# Nanobody swaps against the ribonuclease P protein

The surface covered by this nanobody was made of helices, strands and loops, and mixed hydrophobic side chains with lysines and arginines. It belonged to the protein component of ribonuclease P from Pseudomonadota, an enzyme that matures transfer RNA. All structures and effects on binding described here were inferred by computation, not observed.

Target sequence: MSNHFGRHKRLLSASDYRVVFSGASLRAGQNEFLLLARSNNCGHHRLGLAVAKKHVRHATQRNRIKRGAREAFRHLPDSEPGLDIIFLTRPGAAKTSNDVYTRDLPRQLQRLCSKAAVQADTPS

Starting nanobody: QVQLQESGGGLVQAGSSLRLACAATGSILDIIYMGWYRQAPGKQRGMVAIIYTAGFTEYADSVKGRFTISRDNAKNTVYLQMNSLKPEDTATYYCHAGVLVPVRGEFEVPDYWGQGTQVTVSS

In silico complex, binder last:
């Protein structure tokens, strides 16, 4: 159960999201999604989802995207610094293949962590 | 509820500049990005520029280097500075905001739209 996606790994309130949206110093992404992130003091990564209806019209597709994003995040190893990460859909999300969430998203999450480690050593 | 009011559209000659403004009022604390879309006759509405509250920006390839989006946080207003205007920039320009809304223990991002302002670029 070590990869459980529990409440402690989630951004739970509007305030949690607002802090990231206003203070994010890190980003990664591609046509289908954007990741915004800032370091936290929690000792682990946390995830928030923002799946826009204008990008993904059908609720079943939105739920599939949310599930894929959570799965990719569950497999992200802990690292320093811990990050608060928001996953947002972009217009390209409407034509998404499964490879986006099984291959690309894990790679982009790791890219965020790598950028965060560099930023912590040489703050901008 | 968020209300968006555009201003600054008009008729200009090619090569000219124009600045659009969009003021946001209402429940503005949960706006997470604002931006501009445009729609020419017979075309679908397309993204022009987006600014996130963290300051990151995105641009359509067709406007990179000519258009600049900026935000005045104190006034909750975004601006689109449009330089080196071309006839193909002729469109109705719509202000757009993404707003974070709680729904059943999660969050969604509904969109709010202005009524649009016409930009016409003559040759």
């Amino acid at each position: 159960m070590s990869n459980h996606f529990g409440r402690h790994k989630r951004l739970l309130s509007a305030s949690d999201y607002r802090v990231v949206f206003s203070g994010a110093s890190l980003r990664a992404g591609q046509n289908e999604f954007l990741l915004l992130a800032r370091s936290n003091n929690c000792g682990h990564h946390r995830l928030g989802l923002a799946v826009a209806k204008k990008h993904v019209r059908h609720a079943t597709q939105r739920n599939r995207i949310k599930r894929g994003a959570r799965e990719a995040f569950r497999h992200l190893p802990d690292s320093e610094p811990g990050l608060d990460i928001i996953f947002l859909t972009r217009p390209g999300a409407a034509k998404t293949s499964n490879d986006v969430y099984t291959r690309d998203l894990p790679r982009q999450l790791q890219r965020l962590c790598s950028k965060a480690a560099v930023q912590a050593d040489t703050p901008s | 509820q968020v209300q968006l009011q555009e201003s600054g559209g008009g008729l200009v000659q090619a090569g000219s500049s124009l600045r659009l403004a969009c003021a946001a009022t209402g429940s503005i604390l949960d706006i997470i990005y604002m931006g501009w879309y445009r729609q020419a006759p017979g075309k679908q509405r397309g993204m022009v520029a987006i600014i996130y509250t963290a300051g990151f920006t995105e641009y359509a390839d067709s406007v990179k280097g000519r258009f600049t989006i900026s935000r005045d946080n104190a006034k909750n207003t975004v601006y689109l500075q449009m330089n080196s205007l071309k006839p193909e920039d002729t469109a109705t320009y719509y202000c757009h905001a993404g707003v974070l809304v709680p729904v059943r223990g999660e969050f969604e991002v509904p969109d709010y739209w202005g009524q649009g302002t016409q930009v016409t670029v003559s040759s």

Residues were numbered sequentially along each chain, without an antibody numbering scheme. In each round a script made swaps in the template, the best binder so far, and the result was compared with that template.

## Round 1: Tyr33Ile/Leu100Val

Tyr33Ile/Leu100Val was predicted to impair binding. In CDR1, Tyr33 had rested against target Leu88, whereas isoleucine found no lasting partner. Val100 in CDR3 kept the contact with target Tyr17. Although the binder gained a contact with target Pro91, CDR2 let go of target Ala24 and Ser25, which may have been the cost.

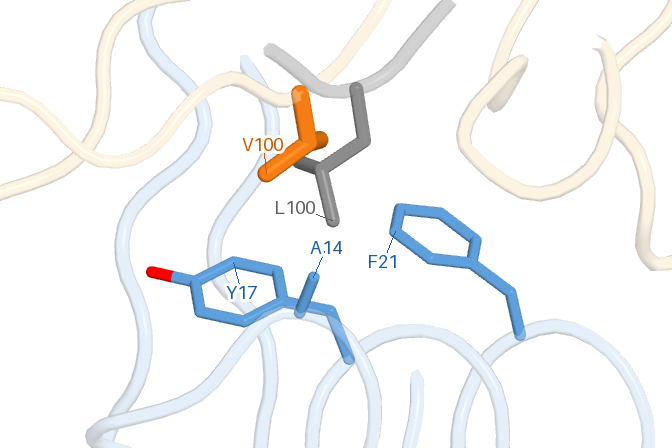
Leu100Val near target Ala14, Tyr17 and Phe21, with the old side chain gray, the new one orange and target residues blue. Only one of the repeated predictions is pictured each time, with dashes for its possible hydrogen bonds; the discussion ignores those that don't recur across predictions.

## Round 2: Tyr52Glu/Thr53Gln/Glu106Leu

With Tyr52Glu/Thr53Gln/Glu106Leu, the nanobody was expected to be a weaker binder. It could not be placed reliably, so its new contacts were unknown. In CDR2, Tyr52 had touched target Leu34 and Thr53 target Ser22, while Glu106 in CDR3 had formed salt bridges with target Lys66 and Arg70. Putting charge beside a leucine and removing it beside basic residues were both plausible liabilities.

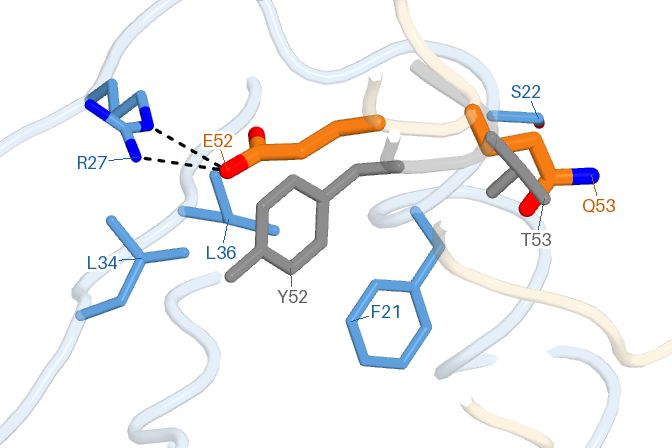
Tyr52Glu/Thr53Gln with target Ser22, Leu34 and Leu36.

## Round 3: Asp30Lys/Phe107Tyr

Asp30Lys/Phe107Tyr was computed to be unfavorable. Lysine replaced a CDR1 salt bridge to target Arg18 with a glancing approach between like charges. Tyr107 in CDR3 hydrogen-bonded to the backbone of target Ala14 but lost phenylalanine's contact with target Leu12. Binder Asp111 also lost its salt bridge to target Lys54, so the new hydrogen bond apparently compensated for too little.

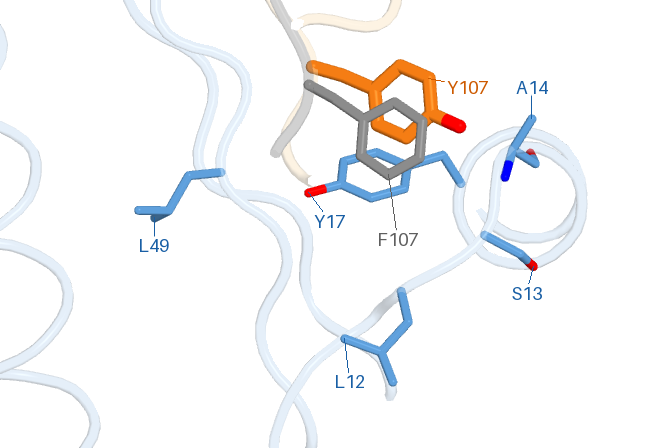
Phe107Tyr with target Leu12, Ser13, Ala14 and Tyr17.

## Round 4: Tyr52Trp/Thr53Lys

Tyr52Trp/Thr53Lys was predicted to improve binding. Where tyrosine had reached only Leu34, tryptophan spread over Leu34, Leu36 and Leu88 on the target's strands. The binder's new Lys53 lay against target Ser22, as threonine had. Wider hydrophobic coverage was the likely explanation, though neither swap was tried alone. Both entered the template.

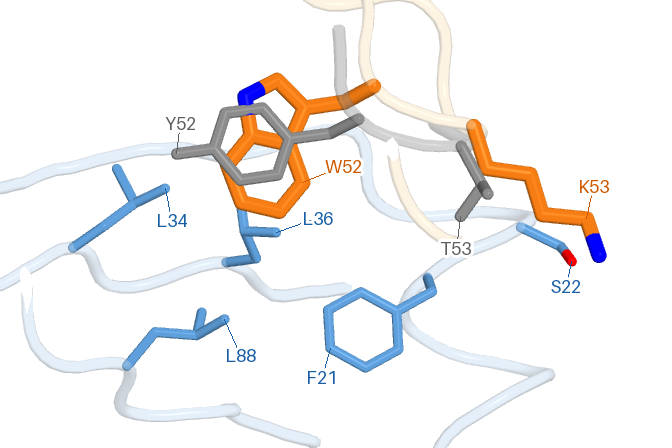
Tyr52Trp/Thr53Lys with target Ser22, Leu34, Leu36 and Leu88.

## Round 5: Ala54Ile/Val109Glu

Ala54Ile/Val109Glu made the nanobody much less likely to bind, by the model. Ala54 in CDR2 had sat against target Ala24, its backbone hydrogen-bonded to that of target Phe21. Isoleucine lost both interactions and met target Ser22 and Leu36 instead, perhaps for lack of room. In CDR3, Glu109 touched target Lys53 but lacked valine's backbone hydrogen bond to target Lys54. The binder shifted, and its Phe107 left target Ser13 and Ala14.

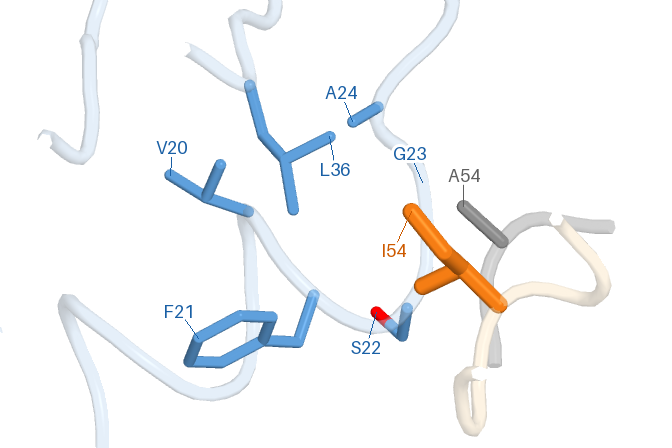
Ala54Ile with target Phe21, Ser22, Ala24 and Leu36.

## Round 6: Ile32Leu/Tyr33Gln/Leu100Val

Ile32Leu/Tyr33Gln/Leu100Val was predicted to be harmless but no help. The binder adopted a different pose, in which Leu32 kept target Phe21 and added target Leu36. Gln33 only grazed target Arg27, giving up the hydrogen bond that tyrosine made to target Lys54 in this template. Val100 held target Phe21 but not Tyr17. Gains and losses may have cancelled, and the template stayed unchanged.

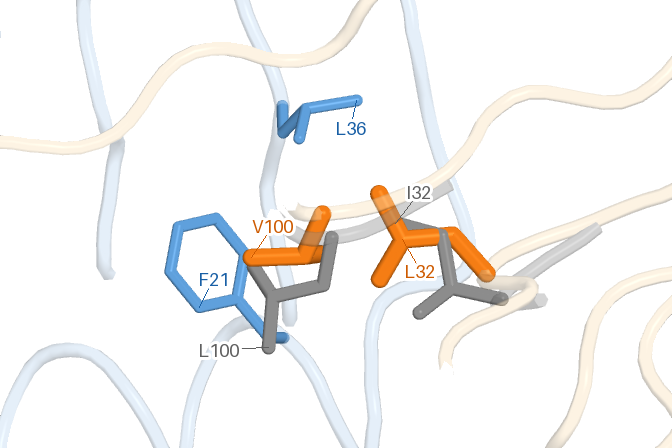
Ile32Leu/Leu100Val with target Phe21 and Leu36, the old binder laid onto the new pose.

## Round 7: Glu58Leu/Phe107Tyr

Glu58Leu/Phe107Tyr was computed to be strongly unfavorable. No trustworthy arrangement of the complex emerged. Leucine could not have replaced the salt bridges from Glu58 in CDR2 to target Arg27 and Arg90, and tyrosine added a hydroxyl to the ring that had lain against target Ser13, Ala14 and Tyr17. Either swap could have contributed.

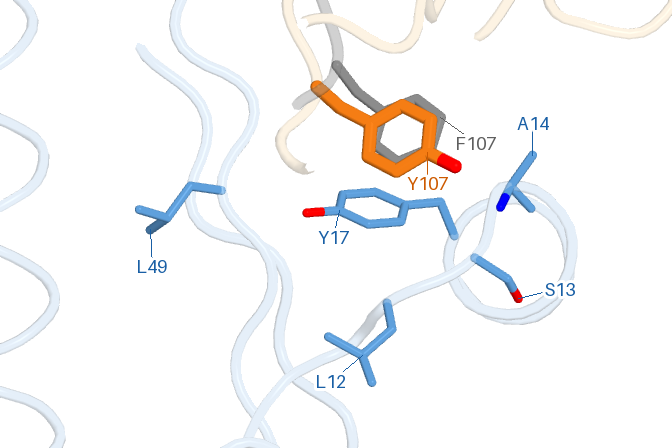
Phe107Tyr with target Ser13, Ala14 and Tyr17.

## Round 8: Phe56Leu/Glu108Tyr/Asp111Ser

Phe56Leu/Glu108Tyr/Asp111Ser was predicted to be harmful. Phe56 in CDR2 had stretched along target Ala24 through Arg27 and over to Leu36, while the smaller leucine retained only Ala24 and Ser25. In CDR3, Tyr108 made firmer contact with target Lys53, but Ser111 gave up the salt bridge to target Lys54. The lost ring and charge probably outweighed that gain.

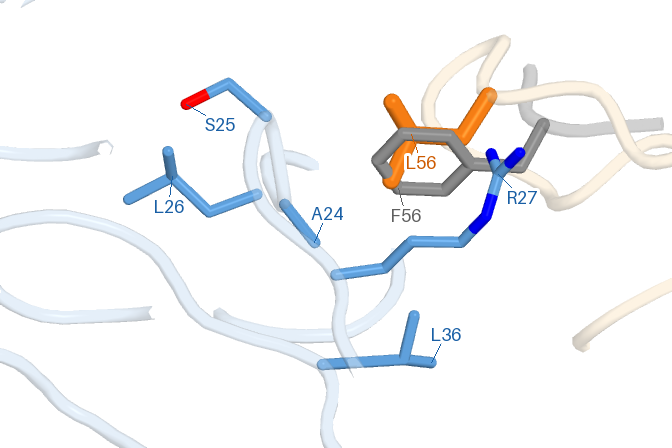
Phe56Leu with target Ala24, Ser25, Leu26, Arg27 and Leu36.

## Round 9: Asp30Lys/Leu100Asp

Asp30Lys/Leu100Asp was expected to give a far weaker binder. Lys30 again broke the salt bridge to target Arg18. Leu100 had touched both Tyr17 and Phe21 on a target helix, and aspartate kept only Phe21. Shielding a carboxylate from water against an aromatic ring is costly, which may have compounded the loss.

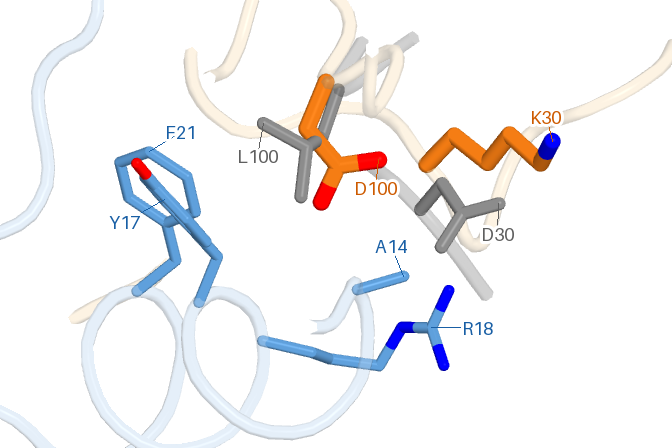
Asp30Lys/Leu100Asp with target Tyr17, Arg18 and Phe21.

## Round 10: Phe56Thr/Asp111Pro

By the model, Phe56Thr/Asp111Pro left the nanobody less likely to bind. Of phenylalanine's partners, threonine reached only target Arg27. Proline still touched target Lys54 but could form no salt bridge. Binder Trp52 also slipped off target Leu88, and binder Glu58 parted from target Arg90. As in round 8, ring and charge went together, so their effects could not be separated.

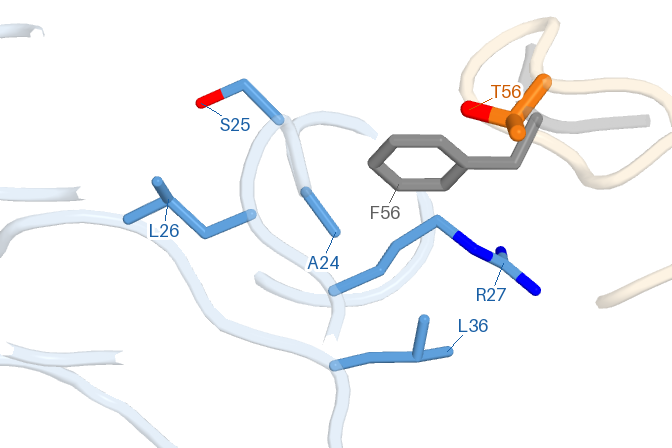
Phe56Thr with target Ala24, Ser25, Leu26, Arg27 and Leu36.

## Round 11: Leu29Asp/Trp52Ile

The prediction for Leu29Asp/Trp52Ile was impaired binding. Asp29 in CDR1 merely brushed target Arg18, like the leucine before it. Ile52 kept target Leu36 but lost Leu34 and Leu88, although binder Tyr33 picked up the latter. Binder Leu100 also left target Phe21. Hydrophobicity without tryptophan's breadth seemed insufficient at position 52.

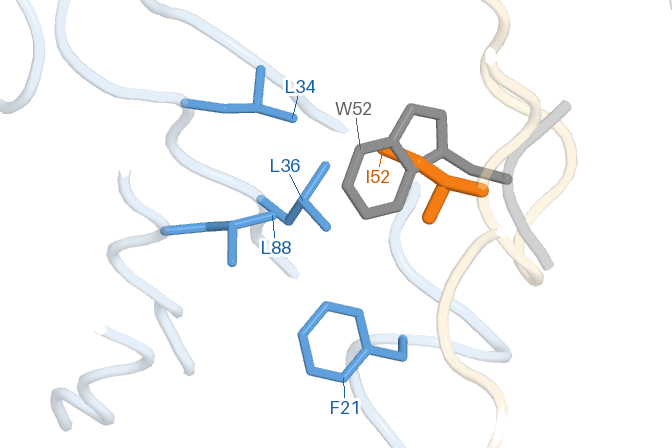
Trp52Ile with target Leu34, Leu36 and Leu88.

## Round 12: Ala54Pro/Asp111Ser

Ala54Pro/Asp111Ser was predicted to be very harmful. Proline, which has no backbone NH, lost the hydrogen bond to target Phe21 and moved from target Ala24 to Leu36. Ser111 scarcely reached target Lys54. The binder shifted and made new contacts, but its Trp52 left target Leu36. Together with round 5, this suggested a tight fit around binder Ala54.

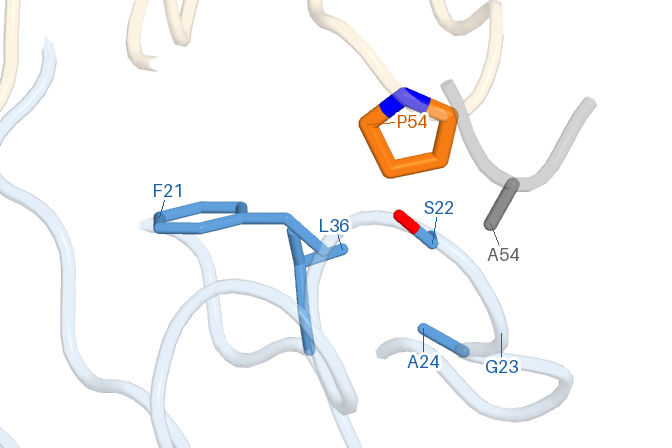
Ala54Pro with target Phe21, Ala24 and Leu36.

## Round 13: Trp52Leu/Phe107Leu

For Trp52Leu/Phe107Leu, the computed effect was highly unfavorable. Leu52 held only target Leu36, and Leu107 kept target Tyr17 while losing Ser13 and Ala14. CDR3 made other contacts with target Ala14 and Ala50, but these apparently could not replace the broad aromatic surfaces.

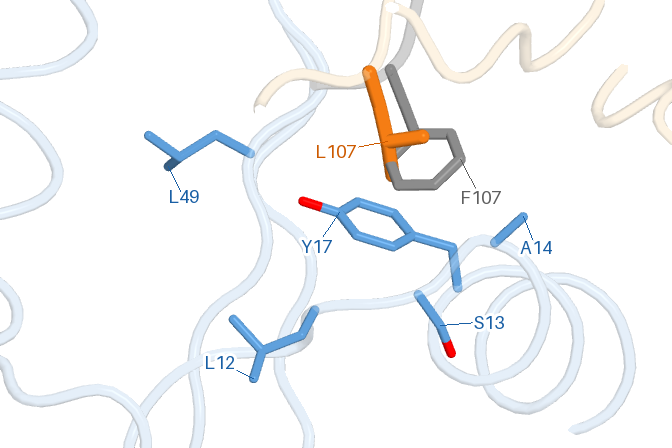
Phe107Leu with target Ser13, Ala14 and Tyr17.

## Round 14: Pro102Lys/Glu106Asp

With Pro102Lys/Glu106Asp, the nanobody was expected to be a stronger binder. Pro102 in CDR3 had no consistent partner, whereas lysine hydrogen-bonded to the backbone of target Leu12. The shorter Asp106 kept the salt bridge to target Lys66 and lost the one to Arg70. The new hydrogen bond may have helped, but it was not tested separately. Both swaps were carried forward.

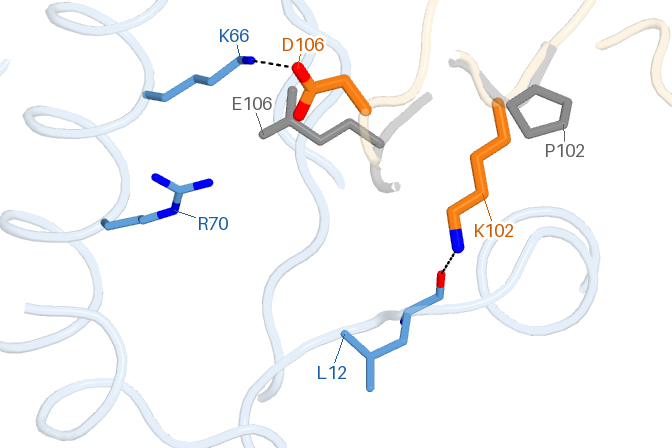
Pro102Lys/Glu106Asp with target Leu12, Lys66 and Arg70.

## Round 15: Glu58Ser/Phe107Ser/Asp111Glu

Glu58Ser/Phe107Ser/Asp111Glu was predicted to impair binding severely. Ser58 lost the salt bridges to target Arg27 and Arg90. Ser107 touched target Tyr17 and Ala50 but left Leu12, Ser13 and Ala14. Glu111 preserved the salt bridge to target Lys54, making the serines the likelier causes.

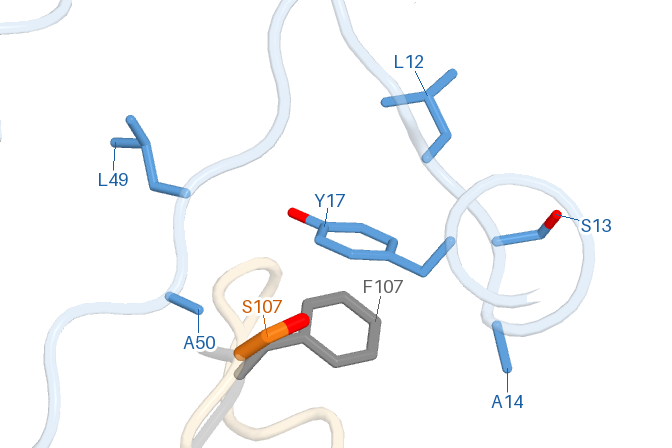
Phe107Ser with target Leu12, Ser13, Ala14, Tyr17 and Ala50.

## Round 16: Glu58Asp/Gly98Ser/Leu100Ile

Glu58Asp/Gly98Ser/Leu100Ile was computed to be favorable. Asp58 still paired with target Arg27, though not Arg90. In CDR3, Ser98 lightly touched target Lys54 where glycine had no steady partner, and Ile100 kept target Tyr17 and Phe21. Binder Val109 gained contact with target Ala52 and Lys54, while binder Tyr33 lost its hydrogen bond. These mixed changes did not clearly explain the gain. All three swaps were kept.

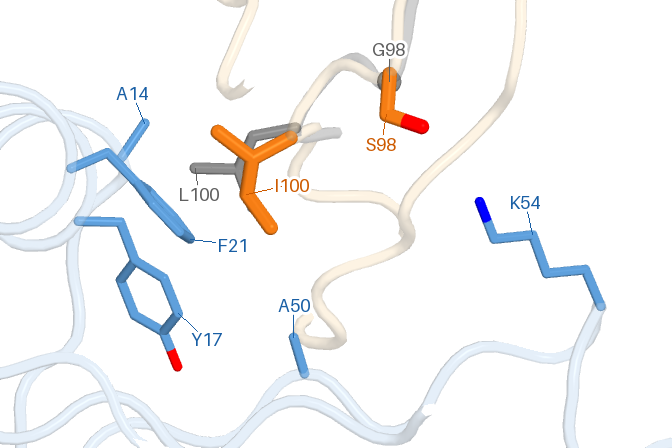
Gly98Ser/Leu100Ile with target Tyr17, Phe21 and Lys54.

## The resulting design

The best design combined Tyr52Trp/Thr53Lys, Pro102Lys/Glu106Asp and Glu58Asp/Gly98Ser/Leu100Ile. It was expected to be a much stronger binder than the starting nanobody, and its interface was modelled with confidence.

Final nanobody: QVQLQESGGGLVQAGSSLRLACAATGSILDIIYMGWYRQAPGKQRGMVAIIWKAGFTDYADSVKGRFTISRDNAKNTVYLQMNSLKPEDTATYYCHASVIVKVRGDFEVPDYWGQGTQVTVSS

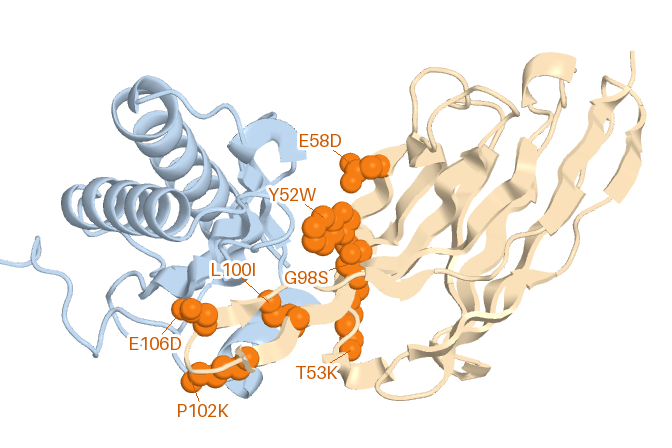
The final complex, with the target pale blue, the binder pale orange and side chains that differ from the start as orange spheres.

## What the target wanted from a binder

Because swaps always came in groups, preferences at single positions remained inferences. The predictions favored large aromatics at three binder positions: Trp52 over target Leu34, Leu36 and Leu88, Phe56 along target Ala24 through Arg27, and Phe107 against target Leu12 through Ala14 and Tyr17. Target Phe21 suited aliphatic partners at binder positions 32 and 100, with a small Ala54 allowing a backbone hydrogen bond to it.

Around this core, the predictions favored acids facing the target's basic residues: binder Asp30 at Arg18, Asp58 at Arg27, Asp106 at Lys66 and Asp111 at Lys54. The shorter acid sufficed at positions 58 and 106. Binder Lys102 added a hydrogen bond to the target's Leu12 backbone, and binder Val109 held target Ala52 and Lys54.

The predictions disfavored designs that neutralized or reversed those acids, shrank those aromatics, or put tyrosine at binder position 107, a charge at 52 or 100, or isoleucine or proline at 54.